User: My target is AseR, an HTH-type transcriptional repressor from Actinomycetota.

Target sequence: MATTLHVTDITASAVACCAPLVKEPMTQVDAEKVATTLKALADPARLRLLSIVAASQDQEACVCDLIEPIGLSQPTVSHHLRVLTQAGFLSRSKRGTWAYYRLQPDALAAVTTLLSI

Starting antibody Fv: VH: QVQLQESGPGLVKPSETLSLTCTVSGYSISDGFYWGWIRQPPGKGLEWIGSIFHGRSTTYNPSLKTRVTISVDTSKNQFSLKLSSVTAADTAVYYCARFPFYFDYDDDDDDDNKGIWGQGTMVTVSS VL: QSALTQPPSASGSPGQSVTISCTGTSSDDGDHFDVSWYQQHPGKAPKLMIYESTKRPSGVPDRFSGSKSGNTASLTVSGLQAEDEADYYCSSWIEKNILVFGGGTKLTVL

Structure prediction before any mutation:
């Protein structure tokens, strides 16, 4: 994909575009991108999903192991995982008929860096 | 193609255990999906009994949970239903099925999302 | 406990369109309500017609379509044909990975 497509991972854009808040004022465009990324974390179910994946072997979990601990319906769990993946906090791979989700530690580190003082 | 076939006794006495087996061909149960049992009393609607995700979890209809067990035999590529302490209310057509399961993206090109049912087997509970 | 509500019957004349509703009472956010639709002819096993509220499996005619809004899903059968006369059930995965079926809708082709 060419860089001119403007198809960037929201997390990658937030990381690439932005110094920590204390270094320079954020543009409106960058604030919108960062806000979308931060909103992906601002949900109890999504925080729980991230923590379960992070605690799993190799920081990776089958979706089949995520449904029961969360206790929500399959469509709702699928939605939350999509939000986290589109924000760059998880990556999805497929093995047979099952989706596996792996934690992206660099995305979390980028948020920590952005917010550091 | 994937096919499911129910087998087991068509007549069960009250208070005994209803036992059915579903034989799966064309797909390995251990490769994924939710497999389970549904029943339909004559002239009535569909009632989910329970589902199993092999090697992971088994979930049952709360109204039946105390009487039902679903298990898998991977060496025969079969899964089974046991329903204990049956009464006439358990008379129904019993279906085995593979249920669709959700993915997190709409770009999933895997045809395995389709639901597939066996033809059903009538089980009558009678003295 | 959550339930799926369907009208007990629906009817239409050949060539017309009929819509069957399925309304959930799940405790989940209604924005993530999704159903499967099954067609069942007398004496036959149910056949999957729609999954994930809007998707058709291979071999299902495109005159069968699904939609959703909030906690209500709809099955629309356009270009109604005599063989569409059957029972139609919606089904949904709800909390705790429990599967529920609606009560069914008997579709009559007049």
């Amino acid at each position: 994909m060419a860089t001119t497509l403007h198809v960037t991972d929201i997390t990658a854009s937030a990381v690439a575009c932005c110094a920590p808040l204390v270094k320079e004022p954020m543009t409106q465009v960058d604030a919108e991108k960062v806000a979308t990324t931060l909103k992906a974390l601002a949900d109890p179910a999504r925080l729980r999903l991230l923590s379960i994946v992070a605690a799993s072997q190799d920081q990776e979990a089958c979706v089949c192991d995520l449904i029961e601990p969360i206790g929500l319906s399959q469509p709702t769990v699928s939605h939350h995982l999509r939000v986290l993946t589109q924000a760059g906090f998880l990556s999805r791979s497929k093995r047979g008929t099952w989706a596996y989700y792996r934690l992206q530690p660099d995305a979390l580190a980028a948020v920590t860096t952005l917010l550091s003082i | 193609q994937v096919q499911l076939q129910e087998s087991g006794p068509g007549l069960v006495k009250p208070s005994e255990t209803l036992s059915l087996t579903c034989t799966v061909s064309g797909y390995s149960i251990s490769d994924g999906f939710y497999w389970g049992w549904i029943r339909q009393p004559p002239g009535k609607g569909l009632e989910w009994i329970g589902s199993i995700f092999h090697g992971r979890s088994t979930t049952y209809n709360p109204s039946l949970k105390t009487r039902v067990t679903i298990s898998v035999d991977t060496s025969k590529n079969q899964f089974s239903l046991k329903l204990s302490s049956v009464t006439a209310a358990d008379t129904a057509v019993y279906y085995c099925a593979r249920f669709p399961f959700y993915f997190d993206y709409d770009d999933d090109d895997d045809d395995d999302n389709k639901g597939i049912w066996g033809q059903g087997t009538m089980v009558t509970v009678s003295s | 406990q959550s339930a799926l509500t369907q009208p007990p019957s629906a009817s239409g004349s050949p060539g017309q369109s009929v819509t069957i509703s399925c309304t959930g009472t799940s405790s989940d956010d209604g924005d993530h309500f999704d159903v499967s639709w099954y067609q069942q002819h007398p004496g036959k096993a149910p056949k999957l017609m729609i999954y994930e509220s809007t998707k058709r499996p291979s071999g299902v005619p495109d005159r069968f379509s699904g939609s959703k809004s909030g906690n209500t899903a709809s099955l629309t059968v356009s270009g109604l044909q005599a063989e569409d006369e059957a029972d139609y059930y919606c089904s949904s995965w709800i909390e705790k990975n429990i599967l529920v079926f609606g009560g069914g809708t008997k579709l009559t082709v007049l």

Where does the antibody sit?

Reply: The modelled site spans a largely helical stretch from V63 to R82, plus the strands and loop from R92 to Y101. Antibody residues are marked HC or LC for heavy or light chain, and unmarked residues belong to AseR. Numbering is sequential along each chain, not by an antibody scheme. Every structure and effect on binding here is a computational judgment, not a measurement. Each mutant is built on and compared with the template, the best design so far.

User: What happens with HC Y27→G, Y102→F, D108→Y and D112→N?

Reply: This mutant is predicted to diminish binding, so the starting design remains the template. HC Y102 rests against Q74, P75 and S78, whereas phenylalanine only grazes Q74 and S78. The salt bridge from HC D108 to K94 also disappears. These losses may outweigh the new contact between HC N112 and T97.

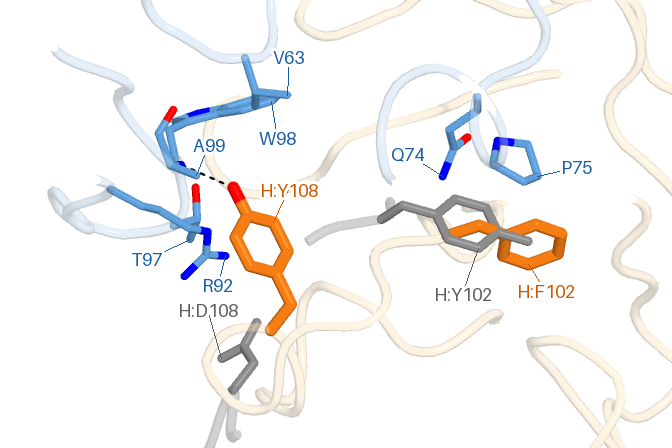
HC Y102→F and D108→Y near Q74, P75 and R92, with old side chains gray, new ones orange and target residues blue. Each close-up shows one of several predicted models, with close polar atoms joined by dashes; a bond that most other predictions lack is treated as absent in the text.

User: How about HC F53→Y with LC E95→D?

Reply: Predicted binding is essentially unchanged, and neither change is kept. HC Y53 still meets C64 but loses W98, while the shorter LC D95 gains contact with L72 and a hydrogen bond to the S73 backbone. The effects may cancel, or both may be small.

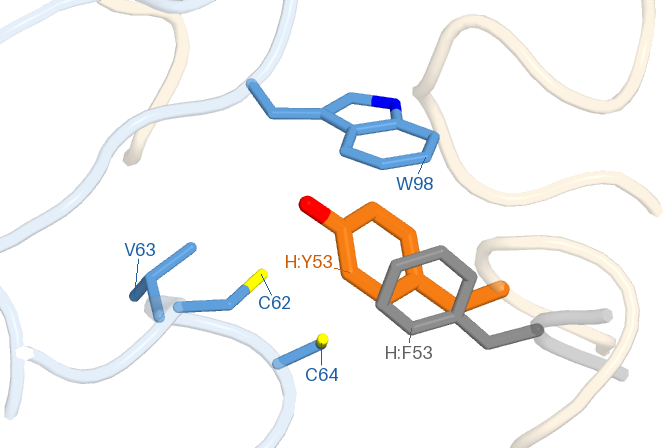
HC F53→Y beside V63, C64 and W98.

User: And HC S57→Y with HC Y105→F?

Reply: The calculation favors this pair, which becomes the template. In CDR-H2, serine hardly reaches E68, but the longer HC Y57 lies against it and hydrogen bonds to D65. In CDR-H3, HC Y105 contacts only R92, while phenylalanine also meets K94, T97, W98 and A99. Without a hydroxyl to satisfy, the ring may settle more easily against the strands, although either change could supply the gain.

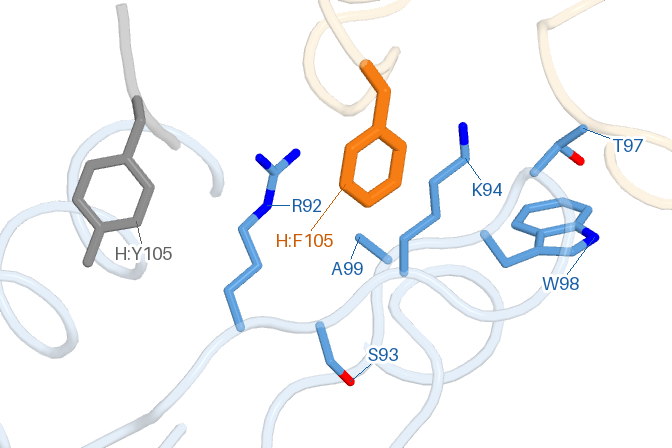
HC Y105→F with R92, K94, W98 and A99, the old binder laid onto the new pose.

User: What do LC G30→L, D31→N, I94→L and E95→Q do?

Reply: They bring a large predicted loss and are dropped. The original residues at most brush G71, L72, S73 and T76, and the mutant cannot be placed reliably, so contacts do not explain the result. Replacing a flexible glycine might distort CDR-L1.

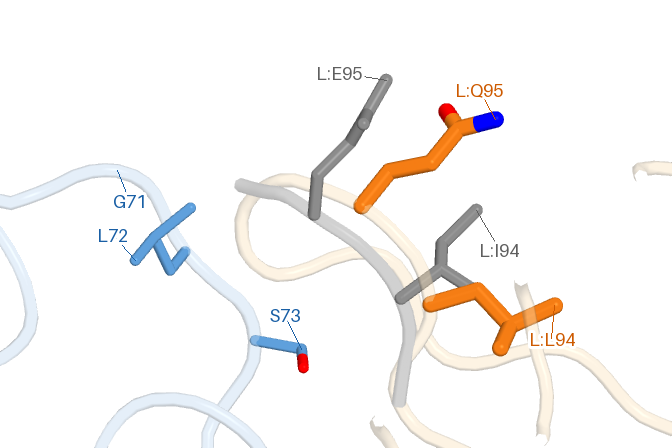
LC E95→Q and I94→L near G71, L72 and S73, the mutant laid onto the template's pose.

User: What about HC D107→E with LC N97→W?

Reply: This is computed to be strongly unfavorable, and the template stands. HC D107 forms a salt bridge with K94, and LC N97 lightly touches I67, L72 and Q74. The mutant's position is uncertain, but a longer acid could misalign the bridge, and tryptophan may be too bulky here.

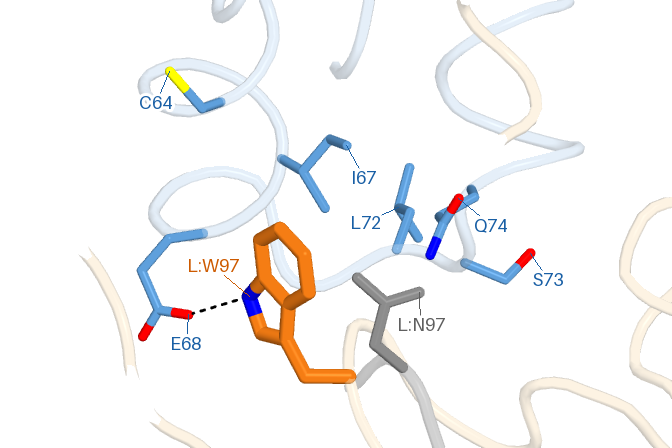
LC N97→W near I67, E68, L72 and Q74.

User: And HC Y57→V, F101→W and F103→L, plus LC N97→I?

Reply: The calculation heavily disfavors them, so none carries forward. In the template, HC F103 nestles among V63, I67, V77, S78 and L81, a mostly hydrophobic patch. HC F101 meets I67 and W98, and HC Y57 engages D65 and E68. No dependable complex emerges for the mutant, perhaps because these aromatic contacts are all reshaped at once.

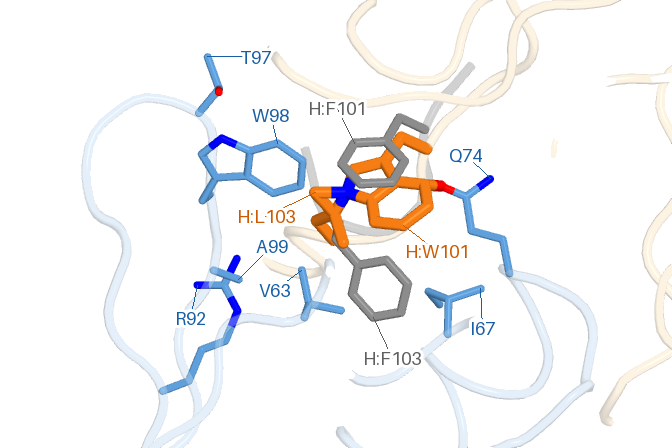
HC F103→L and F101→W with V63, I67, Q74 and W98.

User: How does HC D31→G with LC H32→F fare?

Reply: It is predicted to boost binding and becomes the template. LC F32 keeps histidine's contacts with P75, T76 and H79, losing a hydrogen bond to H79 while its backbone gains one to T76. A less polar ring plausibly suits the surface around proline. HC G31 gives up a backbone hydrogen bond to T97, and nearby HC Y34 gains a bond to E68. Which change matters more is unresolved.

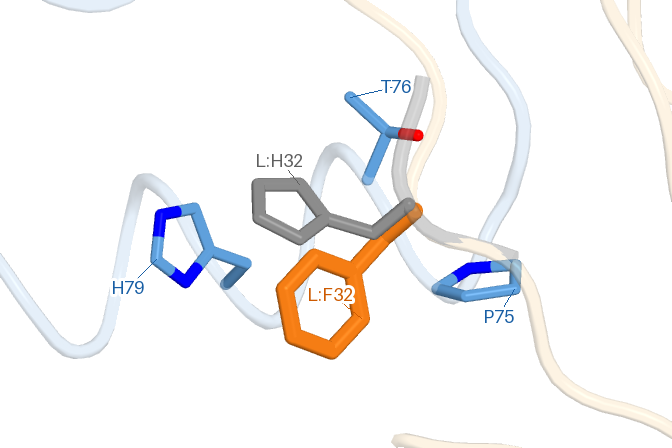
LC H32→F beside P75, T76 and H79.

User: What of HC F103→D with LC E95→A?

Reply: That is a predicted loss, so the template is retained. HC D103 forms a salt bridge with R92 but abandons the hydrophobic patch, and the charge pair probably cannot repay the lost burial of a ring. LC position 95 stays peripheral with either side chain.

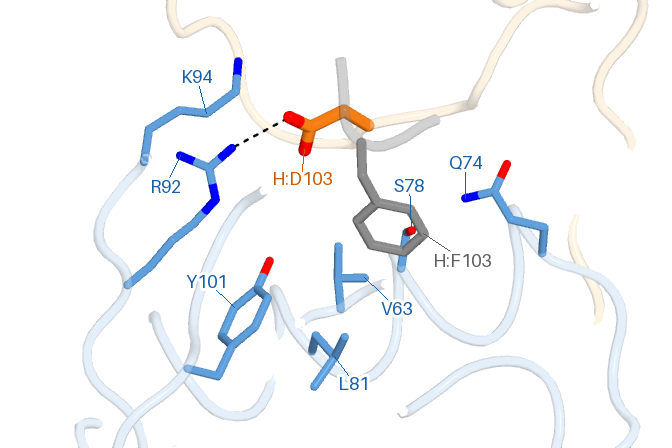
HC F103→D among V63, S78, L81 and R92.

User: Suppose the changes are HC Y102→M and LC F32→M?

Reply: Binding is predicted to diminish sharply, and both are discarded. HC M102 keeps P75 and its backbone bond to Q74 but no longer lies against Q74 or S78. LC M32 retains only H79, losing P75 and T76. Flexible methionines seem to cover this helix less well than flat rings.

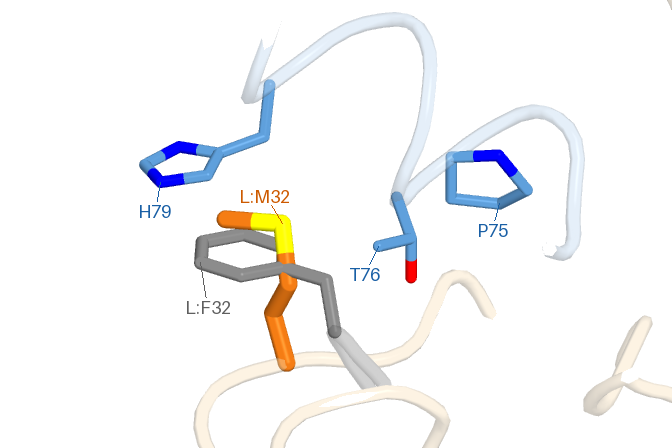
LC F32→M beside P75, T76 and H79.

User: What about HC G31→I and F103→P with LC K96→S and N97→T?

Reply: This mutant is strongly disfavored by the calculation and set aside. Without a trustworthy model of its complex, only the template offers clues. Proline could hardly fill the patch under HC F103 and would constrain the loop. The hydrogen bonds from LC N97 to E68 and the Q74 backbone are also at risk.

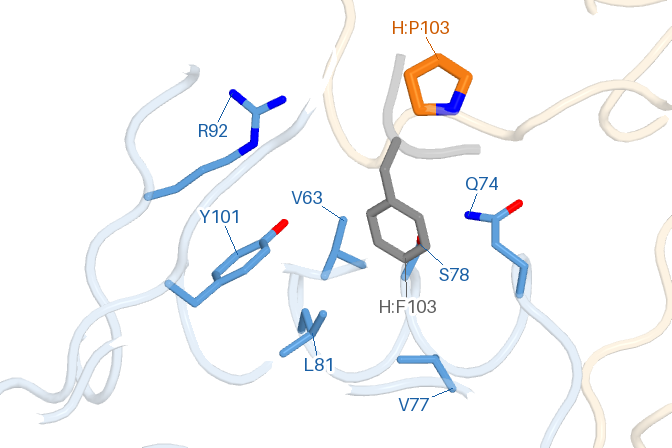
HC F103→P among V63, V77, S78 and L81.

User: And HC Y34→F with LC D34→V, E95→A and K96→N?

Reply: Together they give a predicted gain and form the new template. HC F34 trades E68, including a hydrogen bond, for nonpolar I67 while keeping Q74. LC V34 still meets P75, arguably a better partner for valine than for a carboxylate. LC N96 preserves the backbone bond to G71 and now rests against it, while LC A95 remains marginal. The backbones of HC P100 and HC Y102 also gain bonds to Q74 and S78, respectively. No single change can be credited.

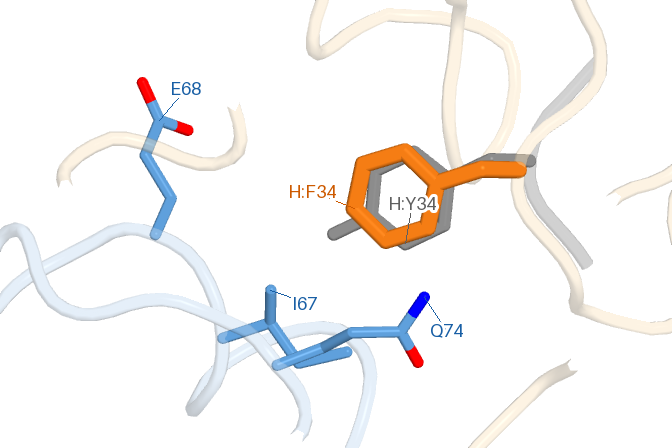
HC Y34→F near I67, E68 and Q74.

User: How do HC Y102→F and F103→V compare?

Reply: They are computed to be unfavorable and are not adopted. HC F102 keeps its backbone bonds to Q74 and S78, but HC V103 loses the hydrophobic patch and a backbone bond to R92, and the antibody shifts. Valine is nonpolar but probably too short to reach the patch.

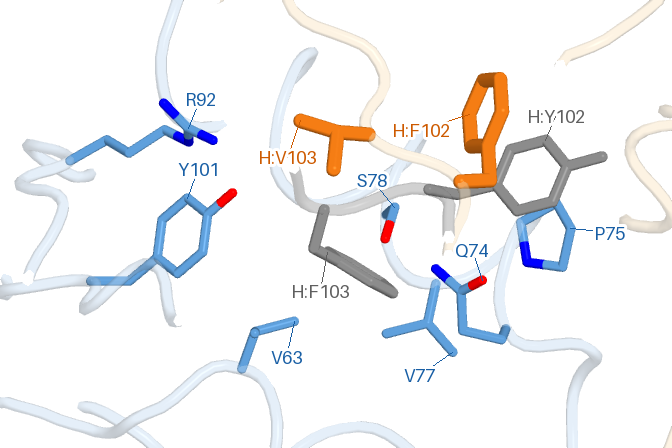
HC F103→V and Y102→F with V63, Q74, P75, S78 and R92.

User: What comes of HC G32→F with HC D104→E?

Reply: The calculation disfavors the pair, leaving the template as it is. HC F32 reaches W98, and HC E104 gains a hydrogen bond to H79 and a salt bridge with R82. However, the backbone bonds from HC D104 to R92 and HC P100 to Q74 vanish. The added contacts may come at the cost of a well-seated CDR-H3.

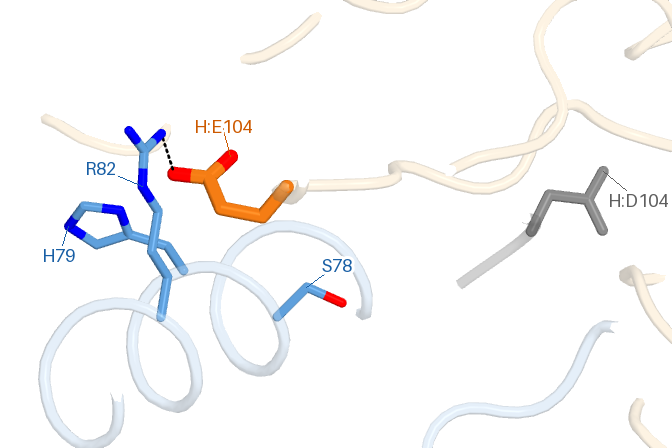
HC D104→E near S78, H79 and R82, the old binder laid onto the new pose.

User: And HC H54→W with HC F103→N?

Reply: A loss is predicted, so neither is kept. HC W54 holds W98 but loses histidine's contact with C64. HC N103 hydrogen bonds to R92 and leaves the hydrophobic patch, much as aspartate does, suggesting that even a neutral polar group suits it poorly.

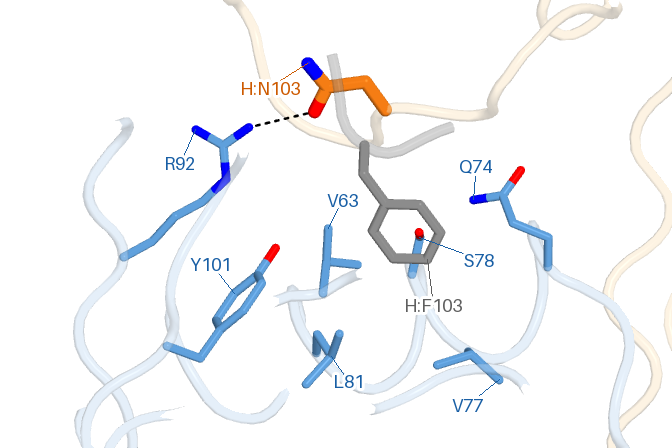
HC F103→N among V63, V77, L81 and R92.

User: What about HC Y102→R with LC V34→A?

Reply: The predicted loss is large, and the template stays. Both original residues contact P75, and HC Y102 also lies against Q74. The mutant has no reliable placement, but a flexible cation and a smaller neighbor could leave this surface poorly covered.

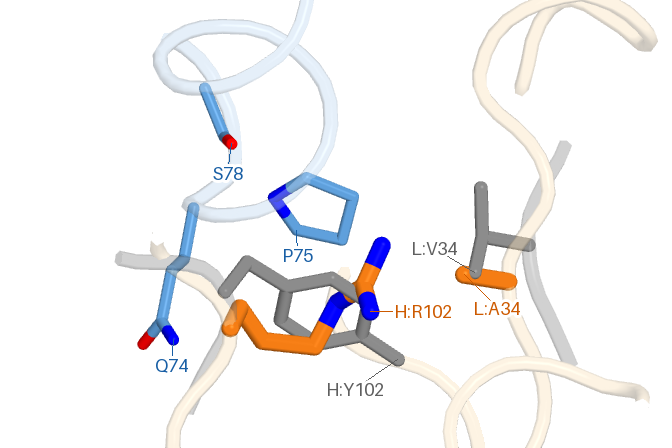
HC Y102→R and LC V34→A near Q74, P75 and S78.

User: How do HC D106→M and D107→I fare?

Reply: They are computed to be highly unfavorable and are dropped. Neither aspartate has a persistent target contact in this template, whereas HC M106 meets T97 and HC I107 meets R92, K94 and A99. Yet the antibody shifts, HC F103 loses V63, and the backbone bonds from HC P100 to Q74 and HC Y102 to S78 break. The new hydrophobic groups may draw the loop out of position.

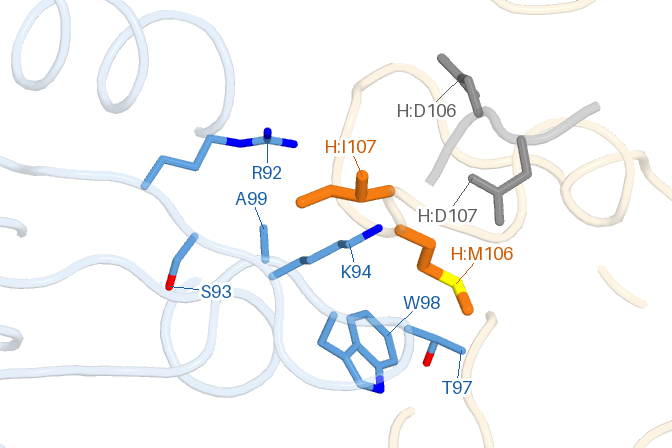
HC D107→I and D106→M near R92, K94, T97 and A99, the old binder laid onto the new pose.

User: And HC Y102→W with HC F103→W?

Reply: This mutant is predicted to diminish binding greatly and does not replace the template. HC W102 keeps P75 and its backbone bonds, but HC W103 retains only V63. Aromatic character alone appears insufficient, as the larger ring probably cannot fit where phenylalanine does.

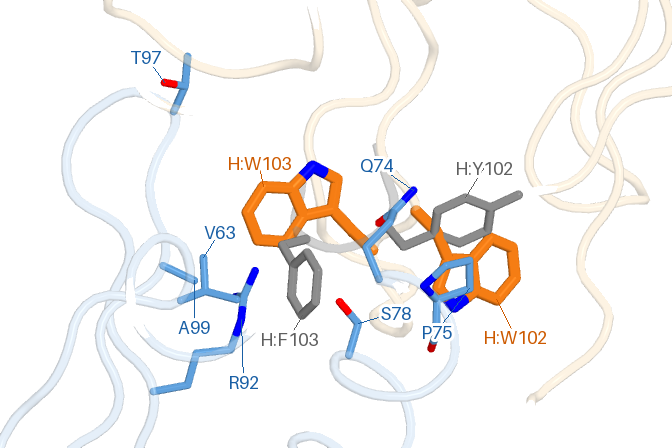
HC F103→W and Y102→W with V63, Q74, P75 and S78.

User: Which design is best overall?

Reply: It carries HC D31→G, Y34→F, S57→Y and Y105→F, with LC H32→F, D34→V, E95→A and K96→N. Its predicted binding is far better than the starting design's, and its interface is modelled with confidence.

Final sequences: VH: QVQLQESGPGLVKPSETLSLTCTVSGYSISGGFFWGWIRQPPGKGLEWIGSIFHGRYTTYNPSLKTRVTISVDTSKNQFSLKLSSVTAADTAVYYCARFPFYFDFDDDDDDDNKGIWGQGTMVTVSS VL: QSALTQPPSASGSPGQSVTISCTGTSSDDGDFFVVSWYQQHPGKAPKLMIYESTKRPSGVPDRFSGSKSGNTASLTVSGLQAEDEADYYCSSWIANNILVFGGGTKLTVL

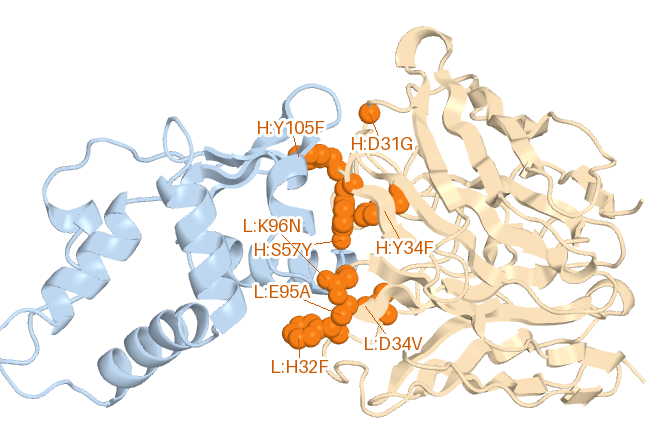
The whole final complex, with AseR pale blue, the antibody pale orange and side chains that differ from the start as orange spheres.

User: What does this target want from a binder?

Reply: The predictions favor phenylalanine at HC 103 against V63, I67, V77 and L81, tyrosine at HC 102 over Q74 and P75, and a CDR-H3 backbone that hydrogen bonds to Q74, S78 and R92. Around that core, they favor nonpolar side chains: HC F105 on the strands, HC F34 and HC F101 at I67, LC F32 by T76 and H79, and LC V34 at P75. At the rim, HC F53 and HC H54 cover C64 and W98, HC R56 pairs with D65, HC Y57 meets E68, and LC N96 and LC N97 bond to the target backbone.

The calculations disfavor mutants with smaller, polar or bulkier residues at HC 103, replacements for HC Y102, or hydrophobic residues at HC 106 and 107. Because the changes come in groups, these individual preferences are inferences. Overall, the predictions favor preserving the fit of CDR-H3 over adding contacts that displace it.